# Tuning a helical minibinder against a sensory rhodopsin transducer

The starting design is an 82-residue helical minibinder that rests its second and fourth helices against a sensory rhodopsin transducer from Hymenobacteraceae, whose sequence here may cover only one domain.

Target: MKSKTYGKKSWAFAGGCIPVDSTGKEPDYVSQEVLSILNTTPEEALVQLTFFYTDKEPVGGYEIKVAPQRIRMFSINDLIDPQAVPLGVPYGGVLESNVPVVVQLTRQHTGQSALALMGITVYQADGNS

Starting design: SSPEERRDARRVLAEALELAERAERDPRGRLNNLQEIAQKIVQLGRKHGEAAMDAVAARFGREAGLSERNAESVARYLRRRQ

Binder helix 2 follows the target loop from Ile80 to Leu87, hydrogen bonding to its backbone and forming a salt bridge with target Asp81. Helix 4 lies against target Asn77, Asp78 and Ile80. Binder Arg30, Arg69 and Arg76 converge on target Glu26 in a separate loop.

All structures and binding effects here are computed predictions and may be mistaken. Each step mutates the running best and is compared with it.

## 1. p.Ala38Val, p.Gln39Phe and p.Arg46Asn

All three mutations fall on binder helix 2. Ala38 grazes target Ile80, Gln39 lies against target Ala84 and hydrogen bonds to its backbone, and Arg46 pairs with target Asp81 while resting on Pro82.

The variant ranks far worse and is dropped. It has no reliable placement on the target. Phenylalanine cannot supply the hydrogen bond, nor asparagine the charge, but the individual costs cannot be separated.

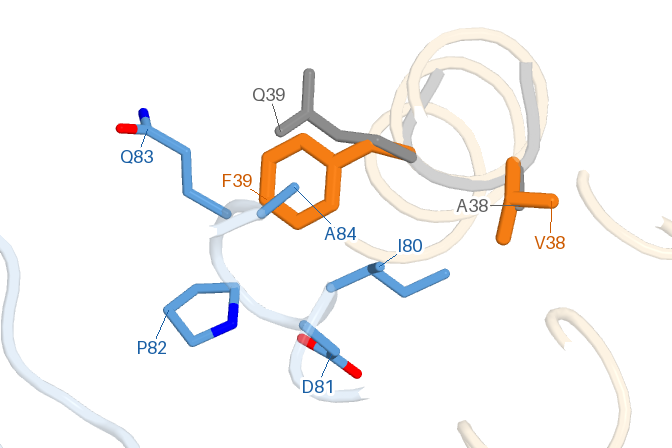
The p.Gln39Phe and p.Ala38Val mutations, laid onto the earlier pose beside target Ile80 to Ala84, with old side chains gray, new ones orange and target residues blue. Each close-up shows one of several predicted models, with close polar atoms joined by dashes; only those that persist from model to model count as bonds in the text.

## 2. p.Arg76Trp

On binder helix 4, Arg76 forms a salt bridge with target Glu26 and leans on Pro27.

The result is a large predicted loss, so arginine stays. The binding mode becomes uncertain, perhaps because a bulky, rigid ring fits poorly beside this loop and offers the glutamate no charge.

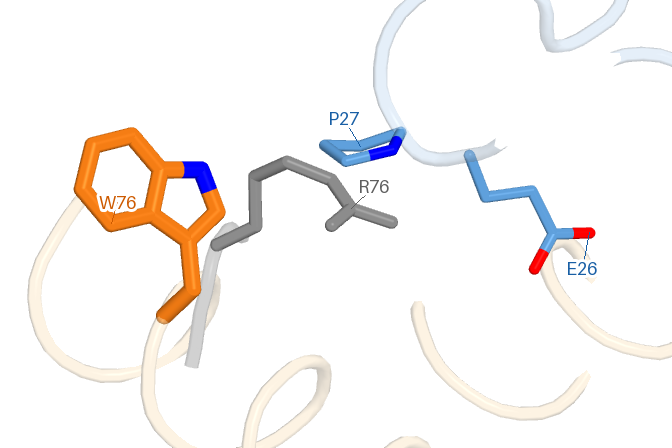
The p.Arg76Trp mutation beside target Glu26 and Pro27.

## 3. p.Arg28Lys, p.Gly29Phe and p.Arg81Lys

Binder Arg28 and Gly29, on helix 2, brush target Asp21 and Val20 respectively. Arg81, on helix 4, lies against target Ile80.

This set is predicted to destabilize the complex severely and is discarded. No dependable pose emerges. The charges are conserved, so added bulk at 29 or altered side-chain shape at 28 and 81 could be responsible.

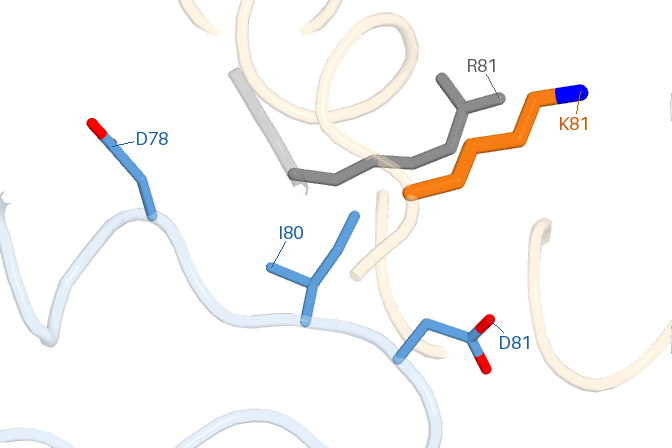
The p.Arg81Lys mutation near target Asp78, Ile80 and Asp81.

## 4. p.Gln35Arg

Binder Gln35, on helix 2, hydrogen bonds to the backbone of target Asn77 and Val85 and sits against Ile80 and Ala84.

Arginine ranks better and enters the running best. It keeps those hydrogen bonds while packing against target Asn77 and Leu87. Binder Leu31 now meets Leu87 too, and Arg46 shifts its packing from target Pro82 to Asp81, while binder Gln39 and Val42 lose packing on target Ala84 and Ile80. A long side chain with a broad, donor-rich tip probably suits the backbone carbonyls here.

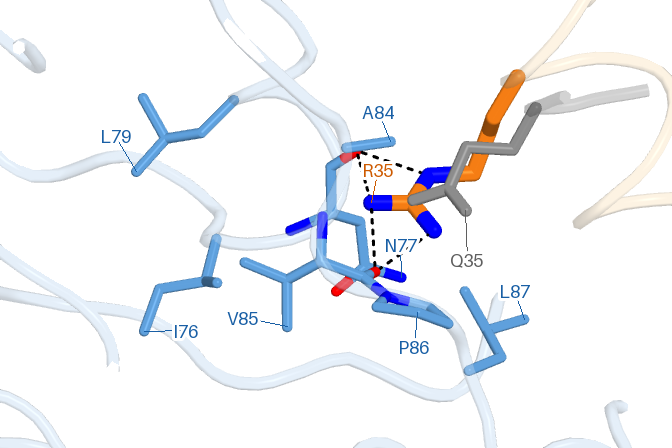
The p.Gln35Arg mutation among target residues including Asn77, Val85 and Leu87.

## 5. p.Asn32Phe

Binder Asn32, on helix 2, nestles against target Pro86 and Leu87 and hydrogen bonds to the Leu87 backbone.

A large predicted loss follows, and the mutation is rejected. The binder finds no convincing position. Although the neighbors are nonpolar, the backbone probably needs a polar partner.

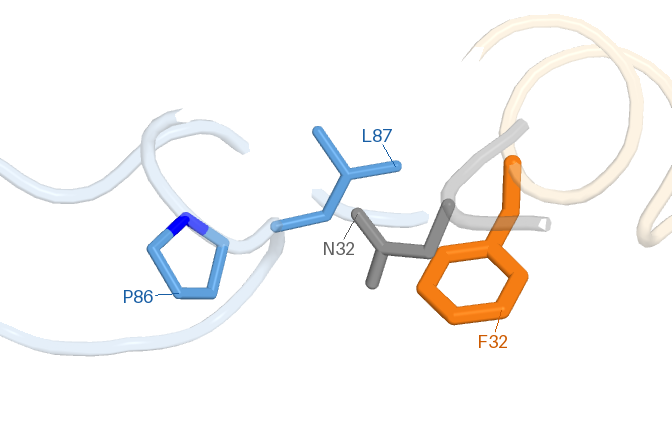
The p.Asn32Phe mutation beside target Pro86 and Leu87.

## 6. p.Arg76Lys

Binder Arg76 still pairs with target Glu26 and touches Pro27. Lysine retains its charge with a smaller tip.

It ranks far worse and is not kept. The pose is again unresolved, so positive charge alone does not substitute for arginine. Its reach or flat tip may matter in these surroundings.

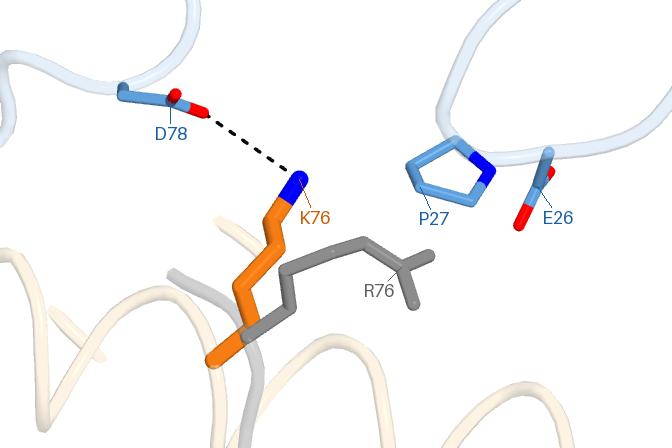
The p.Arg76Lys mutation near target Glu26, Pro27 and Asp78.

## 7. p.Asn32Ile

Isoleucine replaces the binder asparagine that contacts target Pro86 and Leu87 and bonds to the latter's backbone.

The mutation is predicted to destabilize the complex greatly, and Asn32 remains. No trustworthy pose is found. With two differently sized nonpolar residues faring so poorly, the missing hydrogen bond is the likeliest shared cause.

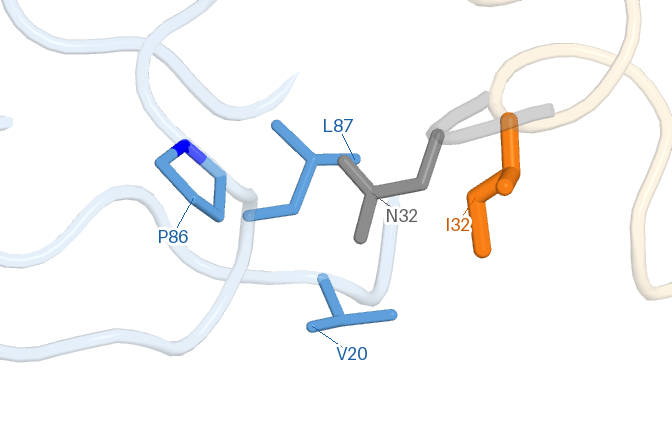
The p.Asn32Ile mutation near target Val20, Pro86 and Leu87.

## 8. p.Arg80Tyr

Binder Arg80, on helix 4, lies against target Asp78 and forms a salt bridge with it.

Tyrosine ranks worse and is set aside. It makes only glancing contact with Asp78, which pairs with binder Arg76 instead. That replacement apparently does not make up for the charge and packing lost at 80.

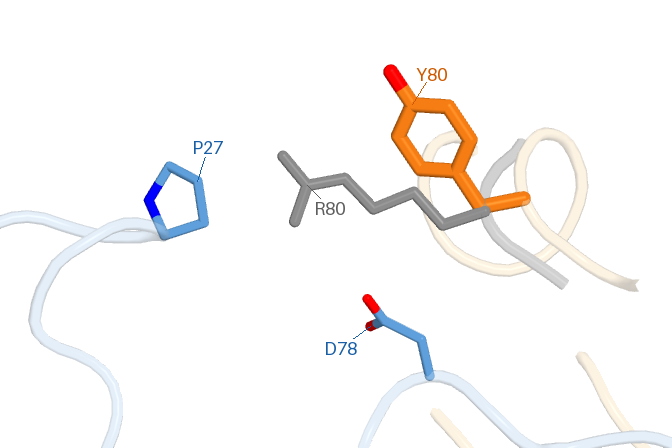
The p.Arg80Tyr mutation near target Pro27 and Asp78.

## 9. p.Leu78Ile

Binder Leu78, on helix 4, has no consistent contact with the target.

The swap brings a predicted gain and is carried forward. Ile78 just reaches target Ile80, too lightly to explain the result. A change in the binder's own packing is possible.

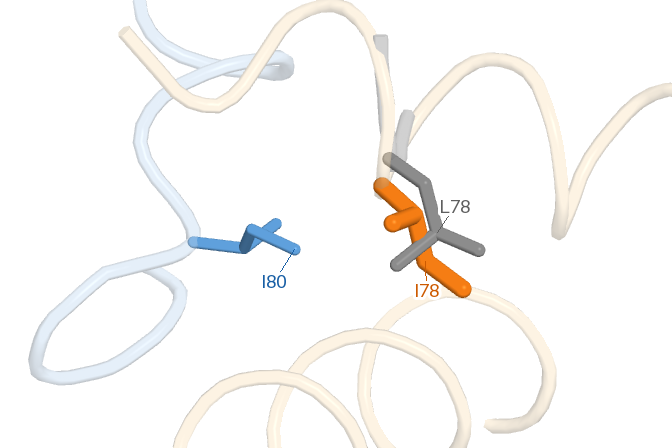
The p.Leu78Ile mutation near target Ile80.

## 10. p.Arg35Leu

Binder Arg35 bonds to the backbone of target Asn77 and Val85 and rests against Asn77, Ala84 and Leu87.

Leucine ranks far worse, so arginine is retained. The complex lacks a credible pose. Glutamine and arginine can both donate hydrogen bonds here, and leucine's inability to do so probably accounts for the loss.

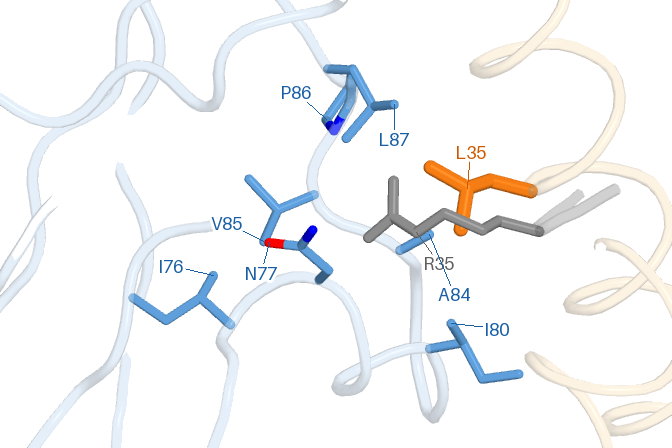
The p.Arg35Leu mutation among target residues including Asn77, Ala84, Val85 and Leu87.

## 11. p.Glu21Arg

This mutation reverses the charge of Glu21 on binder helix 1, which makes no lasting target contact.

The ranking is essentially unchanged, and Glu21 stays. Arginine also remains clear of the target, which likely explains the indifference.

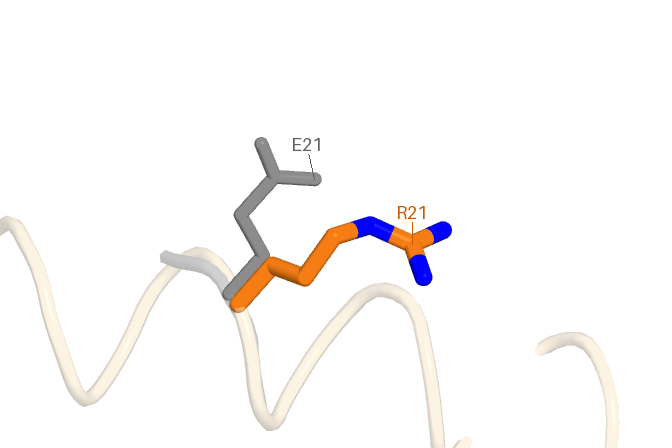
The p.Glu21Arg mutation, with no target residue close enough to draw.

## 12. p.Ser73Thr

Binder Ser73, on helix 4, does not steadily touch the target. Threonine adds a methyl group and keeps the hydroxyl.

The prediction is neutral, and the running best keeps serine. Thr73 skims target Glu26, apparently too lightly to matter.

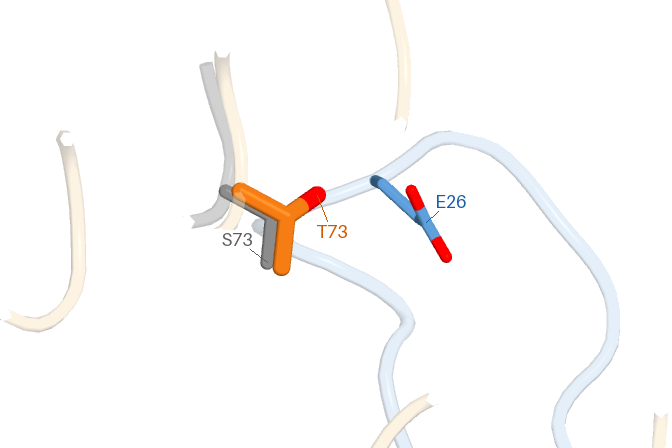
The p.Ser73Thr mutation near target Glu26.

## 13. p.Ala51Glu

Ala51, on binder helix 3, lies outside the interface.

Glutamate ranks about level and is not adopted. It finds no target partner either, so the added charge seems to have little to act on.

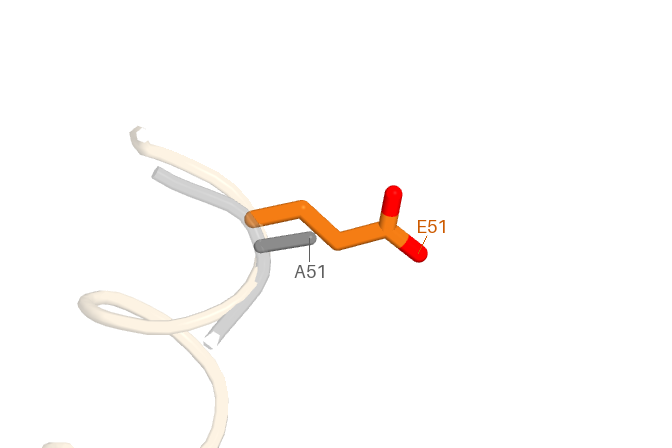
The p.Ala51Glu mutation, with no target residue in range.

## 14. p.Gly61Arg, p.Ser73Thr and p.Arg76Gly

Binder Gly61, on helix 3, and Ser73 have no persistent target contacts. In the current running best, Arg76 rests on target Pro27 but no longer pairs with Glu26.

Together the mutations are predicted to stabilize the complex, and all three join the running best. Thr73 hydrogen bonds to target Glu26, and binder Arg80 takes over the packing on Pro27. Neither Arg61 nor Gly76 holds a target contact.

Threonine alone was neutral, so removing the side chain at 76 may let its neighbors approach the loop, which tryptophan or lysine might obstruct. Glycine and Arg61 are not tested alone, however, and the credit belongs to the combination.

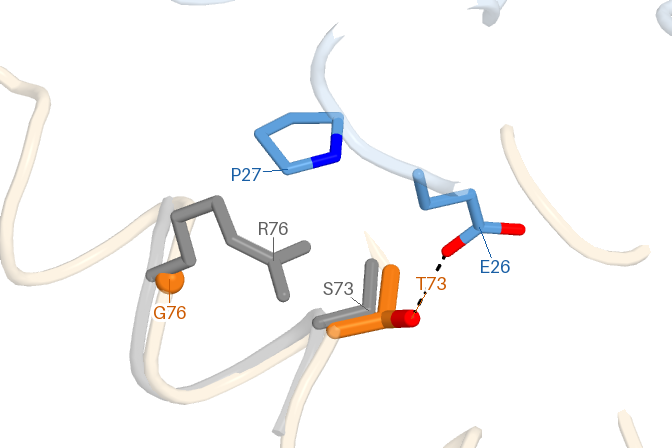
The p.Ser73Thr and p.Arg76Gly mutations beside target Glu26 and Pro27.

## 15. p.Leu31Tyr, p.Arg35Lys and p.Val42Leu

Along binder helix 2, Leu31 touches target Leu87 and Val42 touches target Asp81. Between them, Arg35 bonds to the backbone of target Asn77 and Val85 and packs against Asn77 and Leu87.

The variant ranks far worse and is abandoned. Yet Tyr31 adds a hydrogen bond to target Glu26, Lys35 keeps the backbone bonds, and Leu42 reaches target Ile80. On helix 4, binder Tyr77, Arg80 and Arg81 lose packing on target Asp78, Pro27 and Ile80 respectively. The new contacts on one helix may come at the expense of the other's fit.

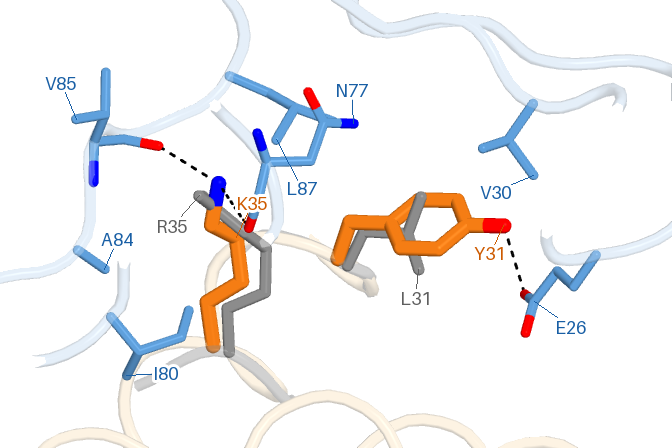
The p.Arg35Lys and p.Leu31Tyr mutations near target residues including Glu26, Asn77, Val85 and Leu87.

## 16. p.Arg35Lys

Here lysine alone replaces binder Arg35, the backbone partner of target Asn77 and Val85.

This gives a predicted loss, and Arg35 stays. Lysine preserves the hydrogen bonds and also touches target Ala84, but binder Tyr77 loses target Asp78, and the backbone of binder Gln82 loses its bond to target Arg72. Arginine's shape may seat the whole binder better. The decline is smaller than in step 15, suggesting an additional cost there from Tyr31, Leu42 or both.

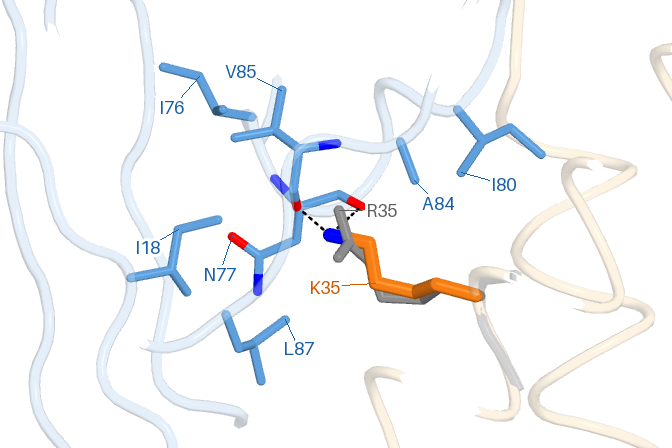
The p.Arg35Lys mutation among target residues including Asn77, Ala84, Val85 and Leu87.

## 17. p.Arg69Asn, p.Ile78Leu and p.Arg80Lys

On binder helix 4, Arg69 pairs with target Glu26, and Ile78 grazes target Ile80. Arg80 lies against target Pro27 and Asp78, forming a salt bridge with the latter.

The predicted loss is large, and none of the mutations is kept. No clear pose remains. The set removes a charge facing Glu26, undoes step 9 and shortens the partner of Asp78, and any of these could contribute.

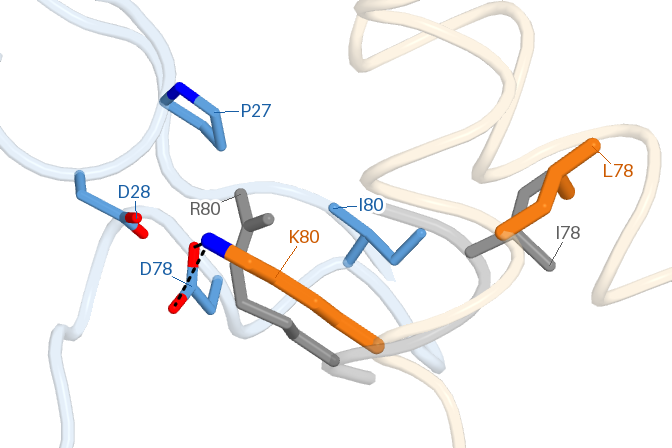
The p.Arg80Lys and p.Ile78Leu mutations near target Pro27, Asp28, Asp78 and Ile80.

## 18. p.Thr73Asp

The hydroxyl of binder Thr73 hydrogen bonds to target Glu26.

Aspartate is predicted to destabilize the complex sharply and is rejected. It presses a negative charge against Glu26, which loses its salt bridges to binder Arg30 and Arg69 and pairs with Arg80 instead. Binder Tyr77 also loses target Asp78. Repulsion probably disrupts a network that accommodates neutral serine or threonine.

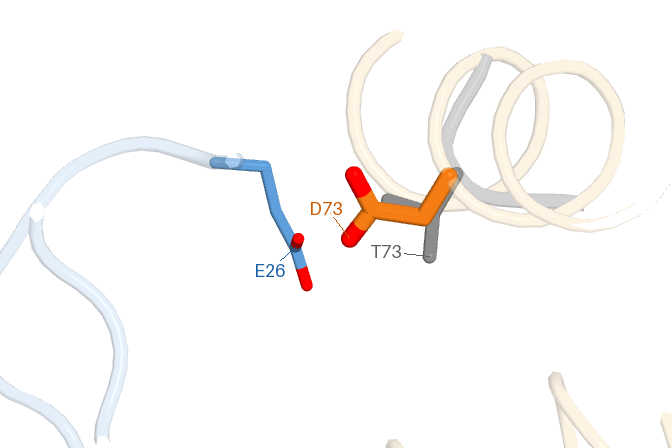
The p.Thr73Asp mutation beside target Glu26.

## 19. p.Ala75Glu

Binder Ala75 sits on helix 4 without a regular target contact.

The ranking hardly moves, and alanine is retained. Glutamate makes no steady contact either, suggesting that acidity on this helix is tolerated when it stays away from the target.

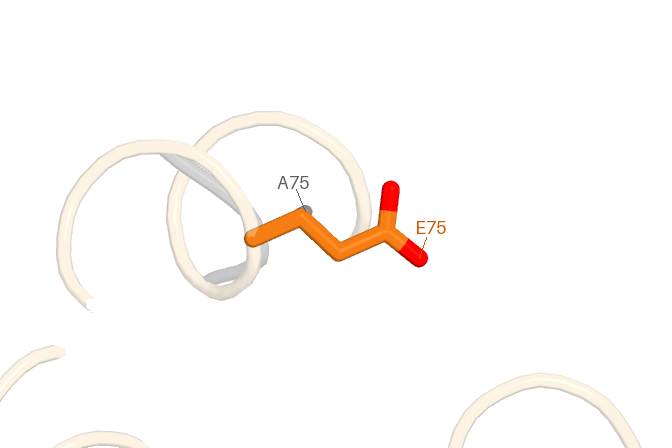
The p.Ala75Glu mutation, with no target residue near enough to show.

## The best design and what the target favors

The overall best comes from step 14 and carries p.Gln35Arg, p.Gly61Arg, p.Ser73Thr, p.Arg76Gly and p.Leu78Ile. It ranks far better than the start, and its interface is predicted with confidence.

Final design: SSPEERRDARRVLAEALELAERAERDPRGRLNNLREIAQKIVQLGRKHGEAAMDAVAARFRREAGLSERNAETVAGYIRRRQ

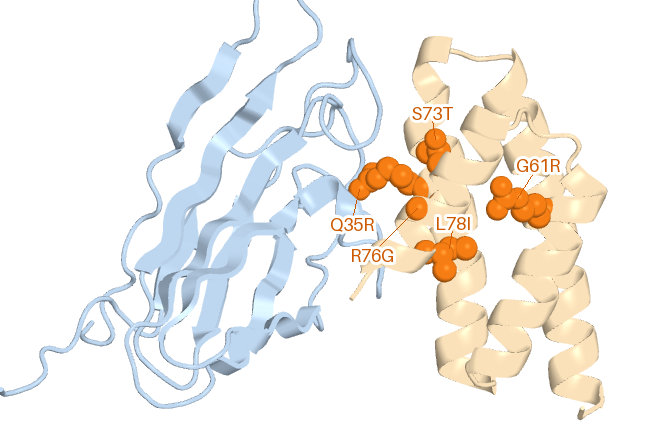
The whole final complex, with the target pale blue, the binder pale orange and side chains that differ from the start as orange spheres.

Along the target's loop, the predictions favor binder side chains that hydrogen bond to backbone: asparagine at 32 for target Leu87, and arginine at 35 for target Asn77 and Val85. Binder Gln39 and Gln43 play similar roles at target Ala84 and Pro82, although neither is tested alone.

The target's acidic residues appear to want positive or neutral polar partners. Binder Arg30, Arg69 and Thr73 surround target Glu26, binder Arg46 meets target Asp81, and binder Arg80 meets target Asp78. Binder Leu31, Val42, Tyr77 and Arg81 supply packing. Isoleucine is favored over leucine at binder position 78, while glycine at 76 is supported only together with Thr73 and Arg61.

The predictions argue against nonpolar residues at binder positions 32 and 35, tryptophan at 76, tyrosine at 80, and lysine in place of arginine at 35 or 76. They also disfavor an acid at binder position 73, where it would face the target's Glu26.